# Reading a nanobody interface, one variant at a time

The surface this nanobody covers is mostly helical, bordered by loops and short stretches of strand. It belongs to a glyoxalase/bleomycin resistance/dioxygenase family protein from Actinomycetes.

Target: MFTACTRIMIFSEDPEKSARWWGNVLDAPVDLDVKGDSVFAWLTIAGFEVGFHMLDEKNNPRGGGLVPYFAVSDLDTALNTLLAAGCTRHRGPYTPDDGTGHRIAQIVDPFGNIIGLDGP

Starting nanobody: EVQLVESGGGVVQPGGSLRLSCAASGFTDFSKLLYWYRQAAGIERELIASIIGDEFIDYVDSVKGRFTISRDNSENTMYLQMNSLRAEDTGLYYCAKYNRKKSPDPPILDFYDIVWGQGTLVTVSS

Structure prediction before any mutation:
């Protein structure tokens, strides 16, 4: 049936600007595909594509049922960096009761997207 | 060693102006994540302005319209132009920079250390 998850698409009011903001924060290159007035912007993070496309309240509404979680090497450092960059705290940090010491948290980026963080 | 040195603080009358500088040394590249913080006596350090990359600039509401952050990558220097200064702007001003740590593991989203300057004092008084 399924063989891979190939990408996540985030709908944004300004896809190119959203991708460039994340590109600066993550020190990662931004790729663009421009066809006339249509822009698709994306980053490749840990071999995984995170893309941005124009938000449209009818066809491409802002998502609300899914949160992508990304691995970080130090949750407190990642949170401090993202909050200083203009994100807001949404949930956590929490320490799951599994004895591993990993933690999870959620932030809202400056464009209104909820992003999950997972790390020690 | 990575260092940040603030300068340009001093005593100024209300309504006056100051320009703060933050000189970075010991870097091979100037960071894309640059900040100004301030600390009034007895209060926690407050983020007041940020510049991320070449285009993403933000300010706390209390300084918006009066302060301007900028940078010169060829000089490894960040600036804070402060106009229309008020008594409540009195405090110790710090620049800060996030550096990306290199991780030995396969791709990890991010990992940053923060570097602080020593601070420069701004006093707004009659």
């Amino acid at each position: 049936m399924f063989t891979a998850c190939t990408r996540i698409m985030i709908f944004s009011e300004d896809p190119e600007k959203s991708a460039r903001w994340w590109g600066n924060v993550l020190d990662a290159p931004v790729d663009l595909d421009v066809k006339g007035d249509s822009v698709f912007a994306w980053l490749t993070i840990a071999g995984f594509e995170v893309g941005f496309h124009m938000l449209d309240e009818k066809n491409n509404p802002r998502g609300g049922g899914l949160v992508p979680y990304f691995a970080v090497s130090d949750l407190d450092t990642a949170l401090n960096t993202l909050l200083a960059a203009g994100c807001t705290r949404h949930r956590g940090p929490y320490t799951p009761d599994d004895g591993t010491g990993h933690r999870i948290a959620q932030i809202v980026d400056p464009f209104g997207n909820i992003i999950g963080l997972d790390g020690p | 060693e990575v260092q940040l040195v603030e300068s340009g603080g001093g005593v100024v009358q209300p309504g006056g102006s100051l320009r703060l500088s933050c000189a970075a040394s010991g870097f091979t590249d100037f960071s894309k994540l640059l900040y100004w913080y301030r600390q009034a006596a007895g209060i926690e350090r407050e983020l007041i302005a940020s510049i991320i990359g070449d285009e993403f600039i933000d300010y706390v509401d209390s300084v918006k319209g009066r302060f301007t952050i900028s940078r010169d990558n060829s000089e490894n220097t960040m600036y804070l132009q402060m106009n229309s200064l008020r008594a409540e702007d009195t405090g110790l001003y710090y620049c800060a920079k996030y550096n990306r740590k290199k991780s030995p593991d396969p791709p990890i989203l991010d990992f940053y250390d923060i570097v602080w300057g020593q601070g420069t004092l701004v006093t707004v008084s009659s």

All structures and binding effects here are computed rather than measured. Residues are numbered sequentially along each chain, not by an antibody scheme. Each variant is compared with the parent sequence, the best design up to that point.

## CDR contacts along the helices

Does K32Y with Y112S make the binder less effective? In CDR1, Lys32 touches target Asn24 and forms a salt bridge with Asp27. In CDR3, Tyr112 touches target Thr81 and hydrogen-bonds to the Val25 backbone.

Prediction: Yes, less effective. No reliable complex emerges. Losing either polar link could be responsible.

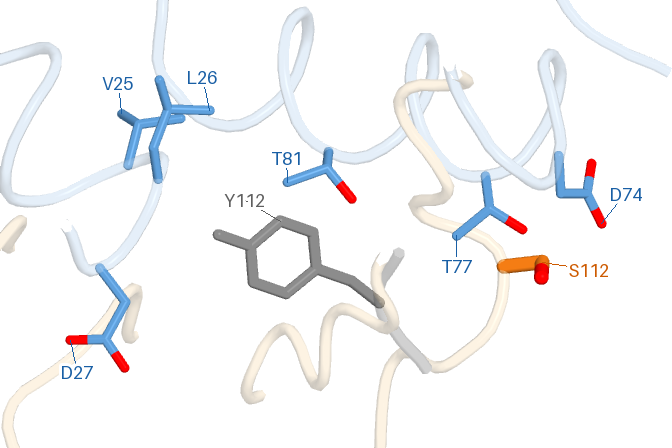
Y112S overlaid on the parent pose near target Val25 and Thr81, with the old side chain gray, the new one orange and target residues blue. Throughout, dashed lines are the polar contacts of just the one model drawn; some don't hold up in repeat predictions, and the text doesn't count them.

Would the I52D, D110N variant be a stronger or weaker candidate? Ile52 in CDR2 rests on target Ala85, while Asp110 in CDR3 has no steady partner.

Prediction: Weaker, it seems. The pose is uncertain, but a charge beside alanine's methyl group is plausibly costly.

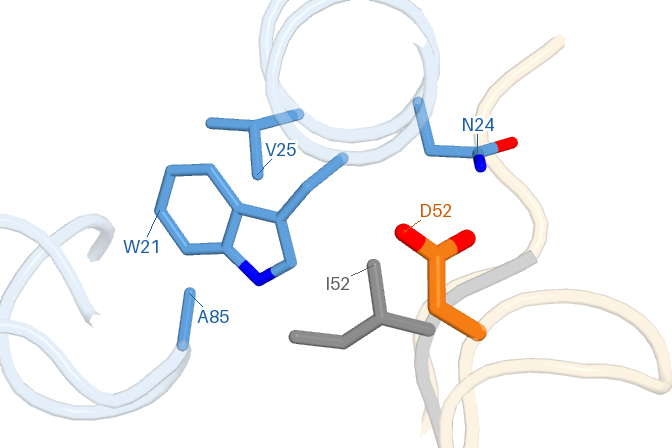
I52D overlaid on the parent pose near target Trp21 and Ala85.

Do Y98L and P107V, both in CDR3, raise, lower or preserve binding? Tyr98 lies against target Thr81 and Ala84 and hydrogen-bonds to the Asn80 backbone. Pro107 grazes target Ala46.

Prediction: They lower it. The binder cannot be placed with confidence. Leucine's side chain cannot hydrogen-bond, which may contribute.

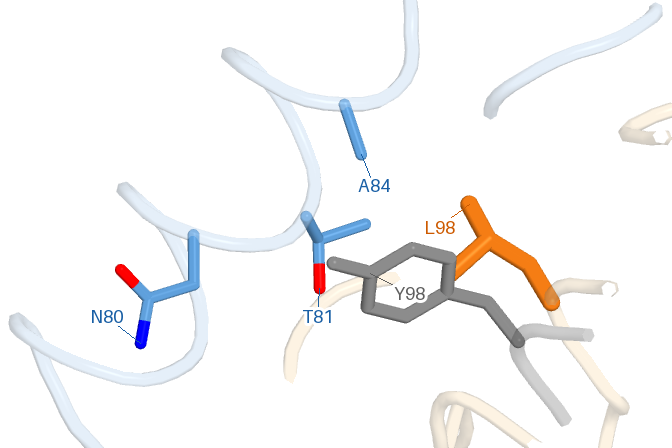
Y98L beside target Asn80, Thr81 and Ala84.

Does I52T with Y98T make the binder less effective? The original residues cover target Ala85 and the neighboring Asn80, Thr81 and Ala84.

Prediction: Yes, less effective. There is no dependable pose, and two small, polar threonines may cover this helix poorly.

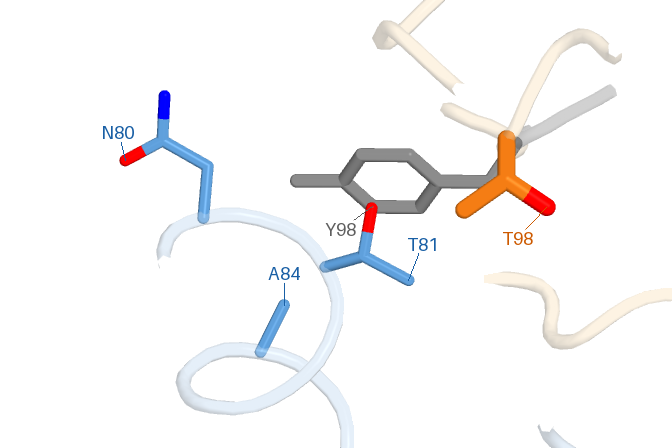
Y98T overlaid on the parent pose near target Asn80, Thr81 and Ala84.

## CDR3 and its surroundings

Would P107F with Y112G give a stronger or weaker candidate? Binder Pro107 only brushes target Ala46, whereas Tyr112 engages target Val25 and Thr81.

Prediction: Much stronger, it seems, and this becomes the parent sequence. Phe107 meets target Gly47, and Gly112 just skims target Thr77. Binder Leu109 gains contact with target Ala46 and a backbone hydrogen bond to Ser73, which also bonds to binder Asp110. Binder Phe111 leaves Ser73 and now sits among target Leu26, Ala78, Thr81 and Leu82.

Removing a rigid proline and adding a flexible glycine may let CDR3 settle more closely, though neither mutation can be credited alone.

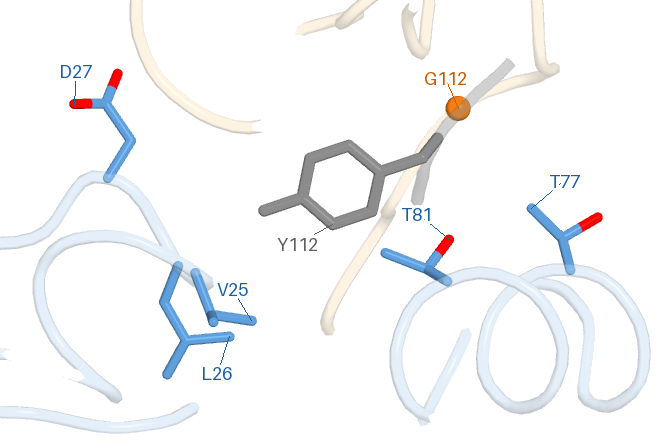
Y112G near target Val25, Thr77 and Thr81.

Do Y98N and R100P raise, lower or preserve binding? In the new parent's CDR3, Tyr98 touches target Asn80 and Thr81, bonding to the latter's backbone. Arg100 touches target Leu26 and bonds to the Val25 backbone.

Prediction: They roughly preserve it, so the parent stays. Asn98 touches and hydrogen-bonds to target Thr81, while Pro100 makes no lasting contact. Either the arginine contributes little or the asparagine offsets its loss.

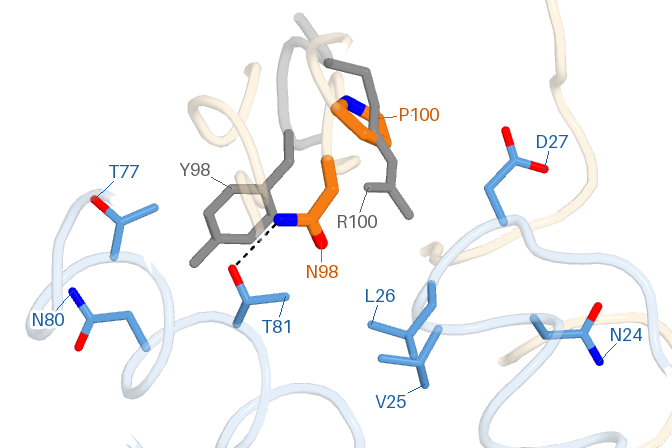
Y98N and R100P with target Val25, Leu26, Asn80 and Thr81.

Does D29N with F111Q make the binder less effective? Asp29 in CDR1 sits near the like-charged target Asp27. Phe111 nestles against target Leu26, Ala78, Thr81 and Leu82.

Prediction: Yes, far less effective. No convincing pose remains. Any relief of charge repulsion is probably outweighed by putting a polar amide in a largely hydrophobic pocket.

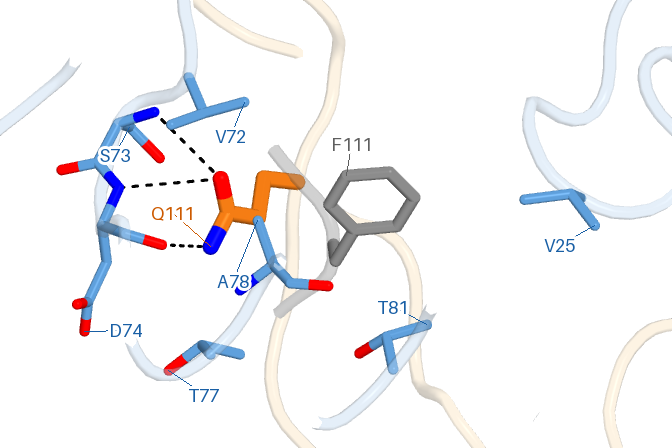
F111Q near target Val72, Ala78 and Thr81.

Would the F56I, F111M variant be stronger or weaker? Phe56 in CDR2 lies across target Lys17, Arg20 and Trp21, and Phe111 fills the pocket by target Leu26 and Leu82.

Prediction: Much weaker, it seems, with no settled binding mode. Both replacements are hydrophobic, so ring shape or size likely matters at one site or both.

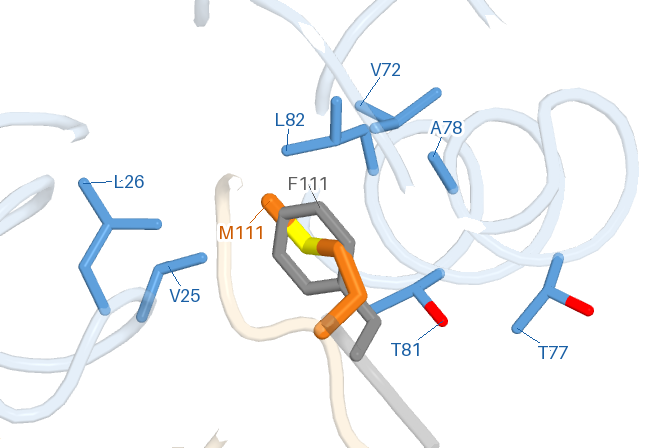
F111M among target Leu26, Ala78, Thr81 and Leu82.

Do D110Y and F111N raise, lower or preserve binding? Binder Asp110 touches and hydrogen-bonds to target Ser73, next to the pocket that Phe111 occupies.

Prediction: They lower it sharply. The complex is unresolved. Small, polar asparagine seems a poor substitute for the ring, although the bulky tyrosine may also hurt.

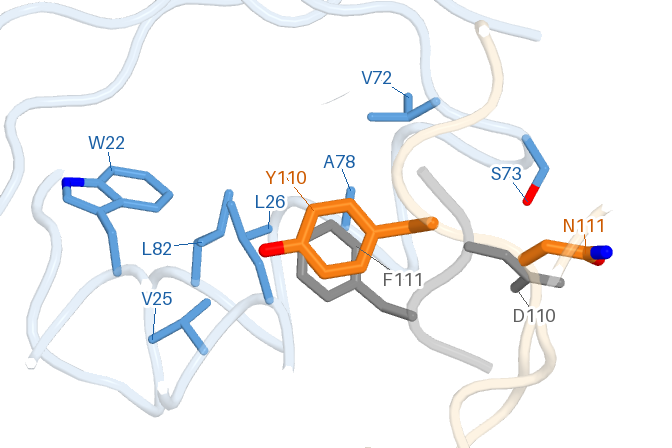
D110Y and F111N near target Leu26, Ser73 and Leu82.

Does L109W with D110H make the binder less effective? Leu109 contacts target Leu26, Ile45, Ala46 and Val72, and pairs backbone to backbone with Ala71 and Ser73. Binder Asp110 also bonds to Ser73.

Prediction: Yes, less effective. Yet Trp109 keeps the backbone bonds and touches target Trp22, Leu26, Phe70, Val72 and Leu117. His110 still bonds to target Ser73, and binder Phe111 adds target Val25. Packing against Ile45 and Ala46 is lost, but the contacts do not clearly explain the decline.

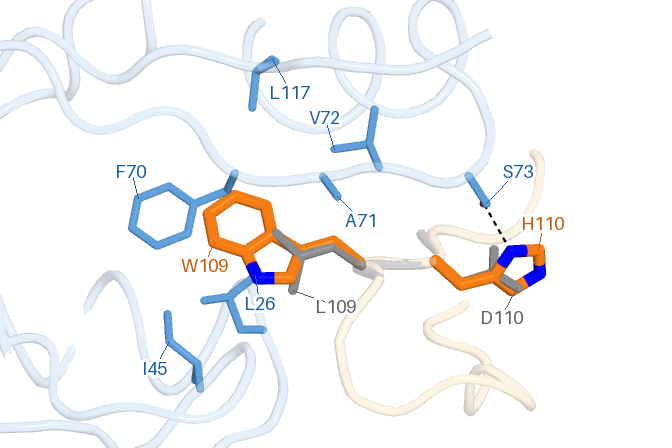
L109W and D110H with target Leu26, Ile45, Phe70, Ser73 and Leu117.

Would L33F with I108F give a stronger or weaker candidate? Leu33 in CDR1 touches target Val25, and Ile108 in CDR3 runs along target Ala71, Val72 and Ser73.

Prediction: Much weaker, it seems. With no trustworthy pose, crowding by one or both larger rings is only a guess.

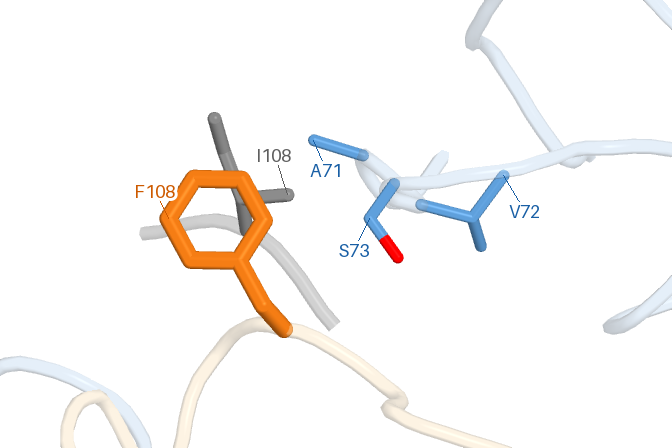
I108F beside target Ala71, Val72 and Ser73.

## CDR2 and the helical face

Do F56L and D113L raise, lower or preserve binding? Phe56 covers target Lys17, Arg20 and Trp21, while Asp113 in CDR3 hardly reaches target Thr77.

Prediction: They lower it. Leu56 keeps target Lys17 and Arg20 but loses Trp21, which binder Ile52 now touches. Binder Glu55 loses its salt bridge to Arg20, and Leu113 merely grazes target Thr77 and Thr81. The phenyl ring may help hold this patch in register.

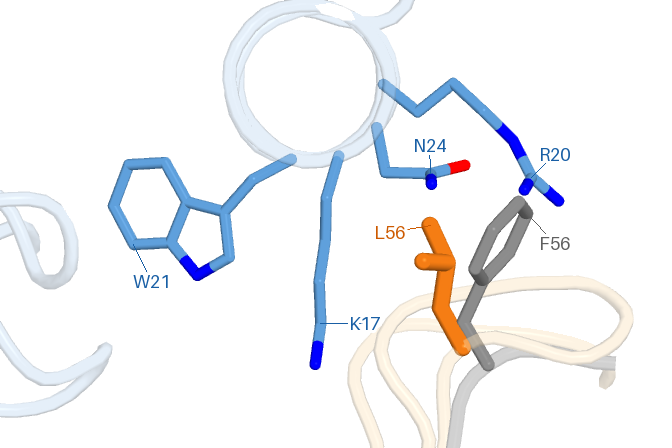
F56L near target Lys17, Arg20 and Trp21, with the parent overlaid on the variant's pose.

Does I52V with Y98Q make the binder less effective? Ile52 touches target Asn24 and Ala85. Tyr98 rests on target Asn80 and Thr81, bonding to the Thr81 backbone.

Prediction: No, more effective, and this becomes the parent sequence. Val52 contacts target Trp21 and Ala85, and Gln98 touches and hydrogen-bonds to target Thr81. Binder Ser50 gains a bond to the backbone of target Ala84. In exchange, Leu109 loses contact with target Val72, and Asp110 its bond to target Ser73.

Valine stays nonpolar, unlike the earlier aspartate and threonine at 52, while glutamine resembles the tolerated asparagine at 98. Together they may allow a closer fit to the helix.

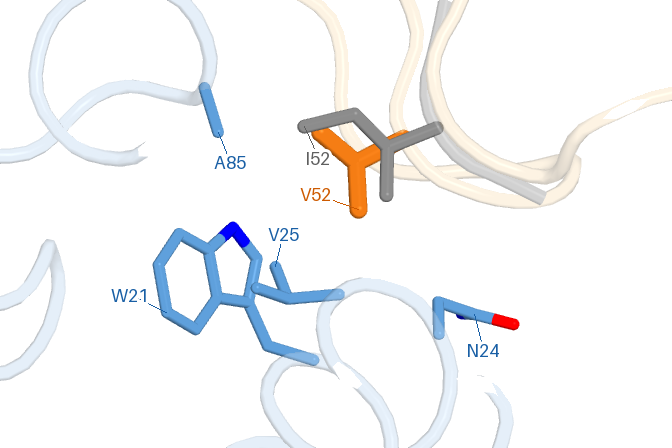
I52V near target Trp21, Asn24 and Ala85.

Would the K32E, F111R variant be stronger or weaker? Lys32 leans on target Asn24, and Phe111 still sits among target Leu26, Ala78, Thr81 and Leu82.

Prediction: Much weaker, it seems. No clear pose is found. Burying arginine's charge is probably expensive, and Glu32 may also repel target Asp27.

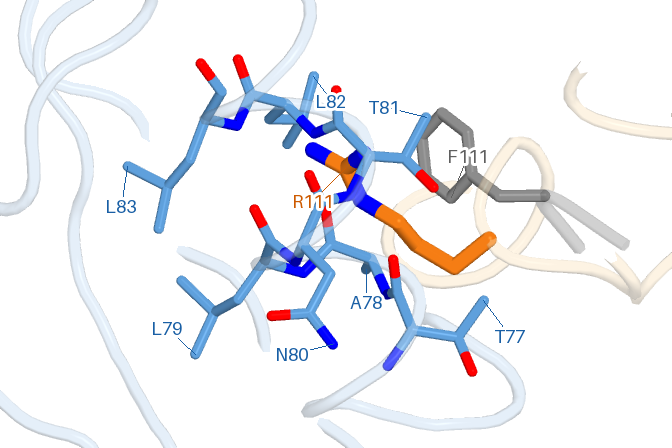
F111R overlaid on the parent pose near target Ala78, Thr81 and Leu82.

Do V52E and E55R, both in CDR2, raise, lower or preserve binding? Val52 touches target Trp21 and Ala85, and Glu55 forms a salt bridge with target Arg20.

Prediction: They lower it greatly. The binder's placement is doubtful. Likely causes are a charge in a nonpolar contact and an arginine facing another arginine.

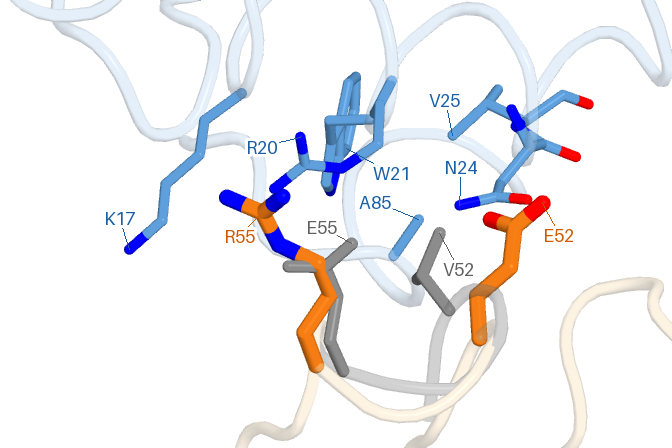
V52E and E55R overlaid on the parent pose near target Arg20, Trp21 and Ala85.

## The whole interface

The best design carries I52V, Y98Q, P107F and Y112G. It is predicted to bind far better than the start, with a confidently modelled interface.

Final nanobody: EVQLVESGGGVVQPGGSLRLSCAASGFTDFSKLLYWYRQAAGIERELIASIVGDEFIDYVDSVKGRFTISRDNSENTMYLQMNSLRAEDTGLYYCAKQNRKKSPDPFILDFGDIVWGQGTLVTVSS

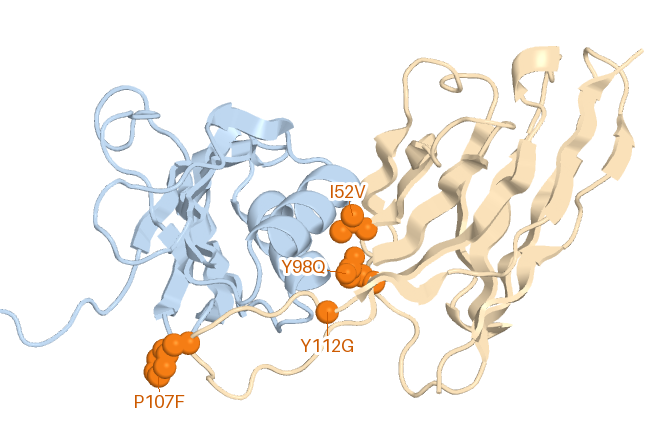
The final complex, with the target pale blue, the binder pale orange and side chains that differ from the start as orange spheres.

Because mutations come in pairs, preferences at single positions are inferences. The predictions favor a hydrophobic CDR3, with Phe111 in the pocket by target Leu26 and Leu82, and aliphatic Ile108 and Leu109 along target Ala71 to Ser73, where Leu109 makes backbone hydrogen bonds. Phe107 and Gly112 together appear to support that fit.

On the helices, they favor a compact nonpolar residue at binder position 52, an aromatic ring at 56, an acid at 55 facing target Arg20, and an amide at 98 bonding to target Thr81. They argue against charge at 52, reversing the charge at 55, and extra bulk at 33, 108 or 109. Above all, they favor keeping Phe111, since every variant that replaces it is predicted to bind far worse.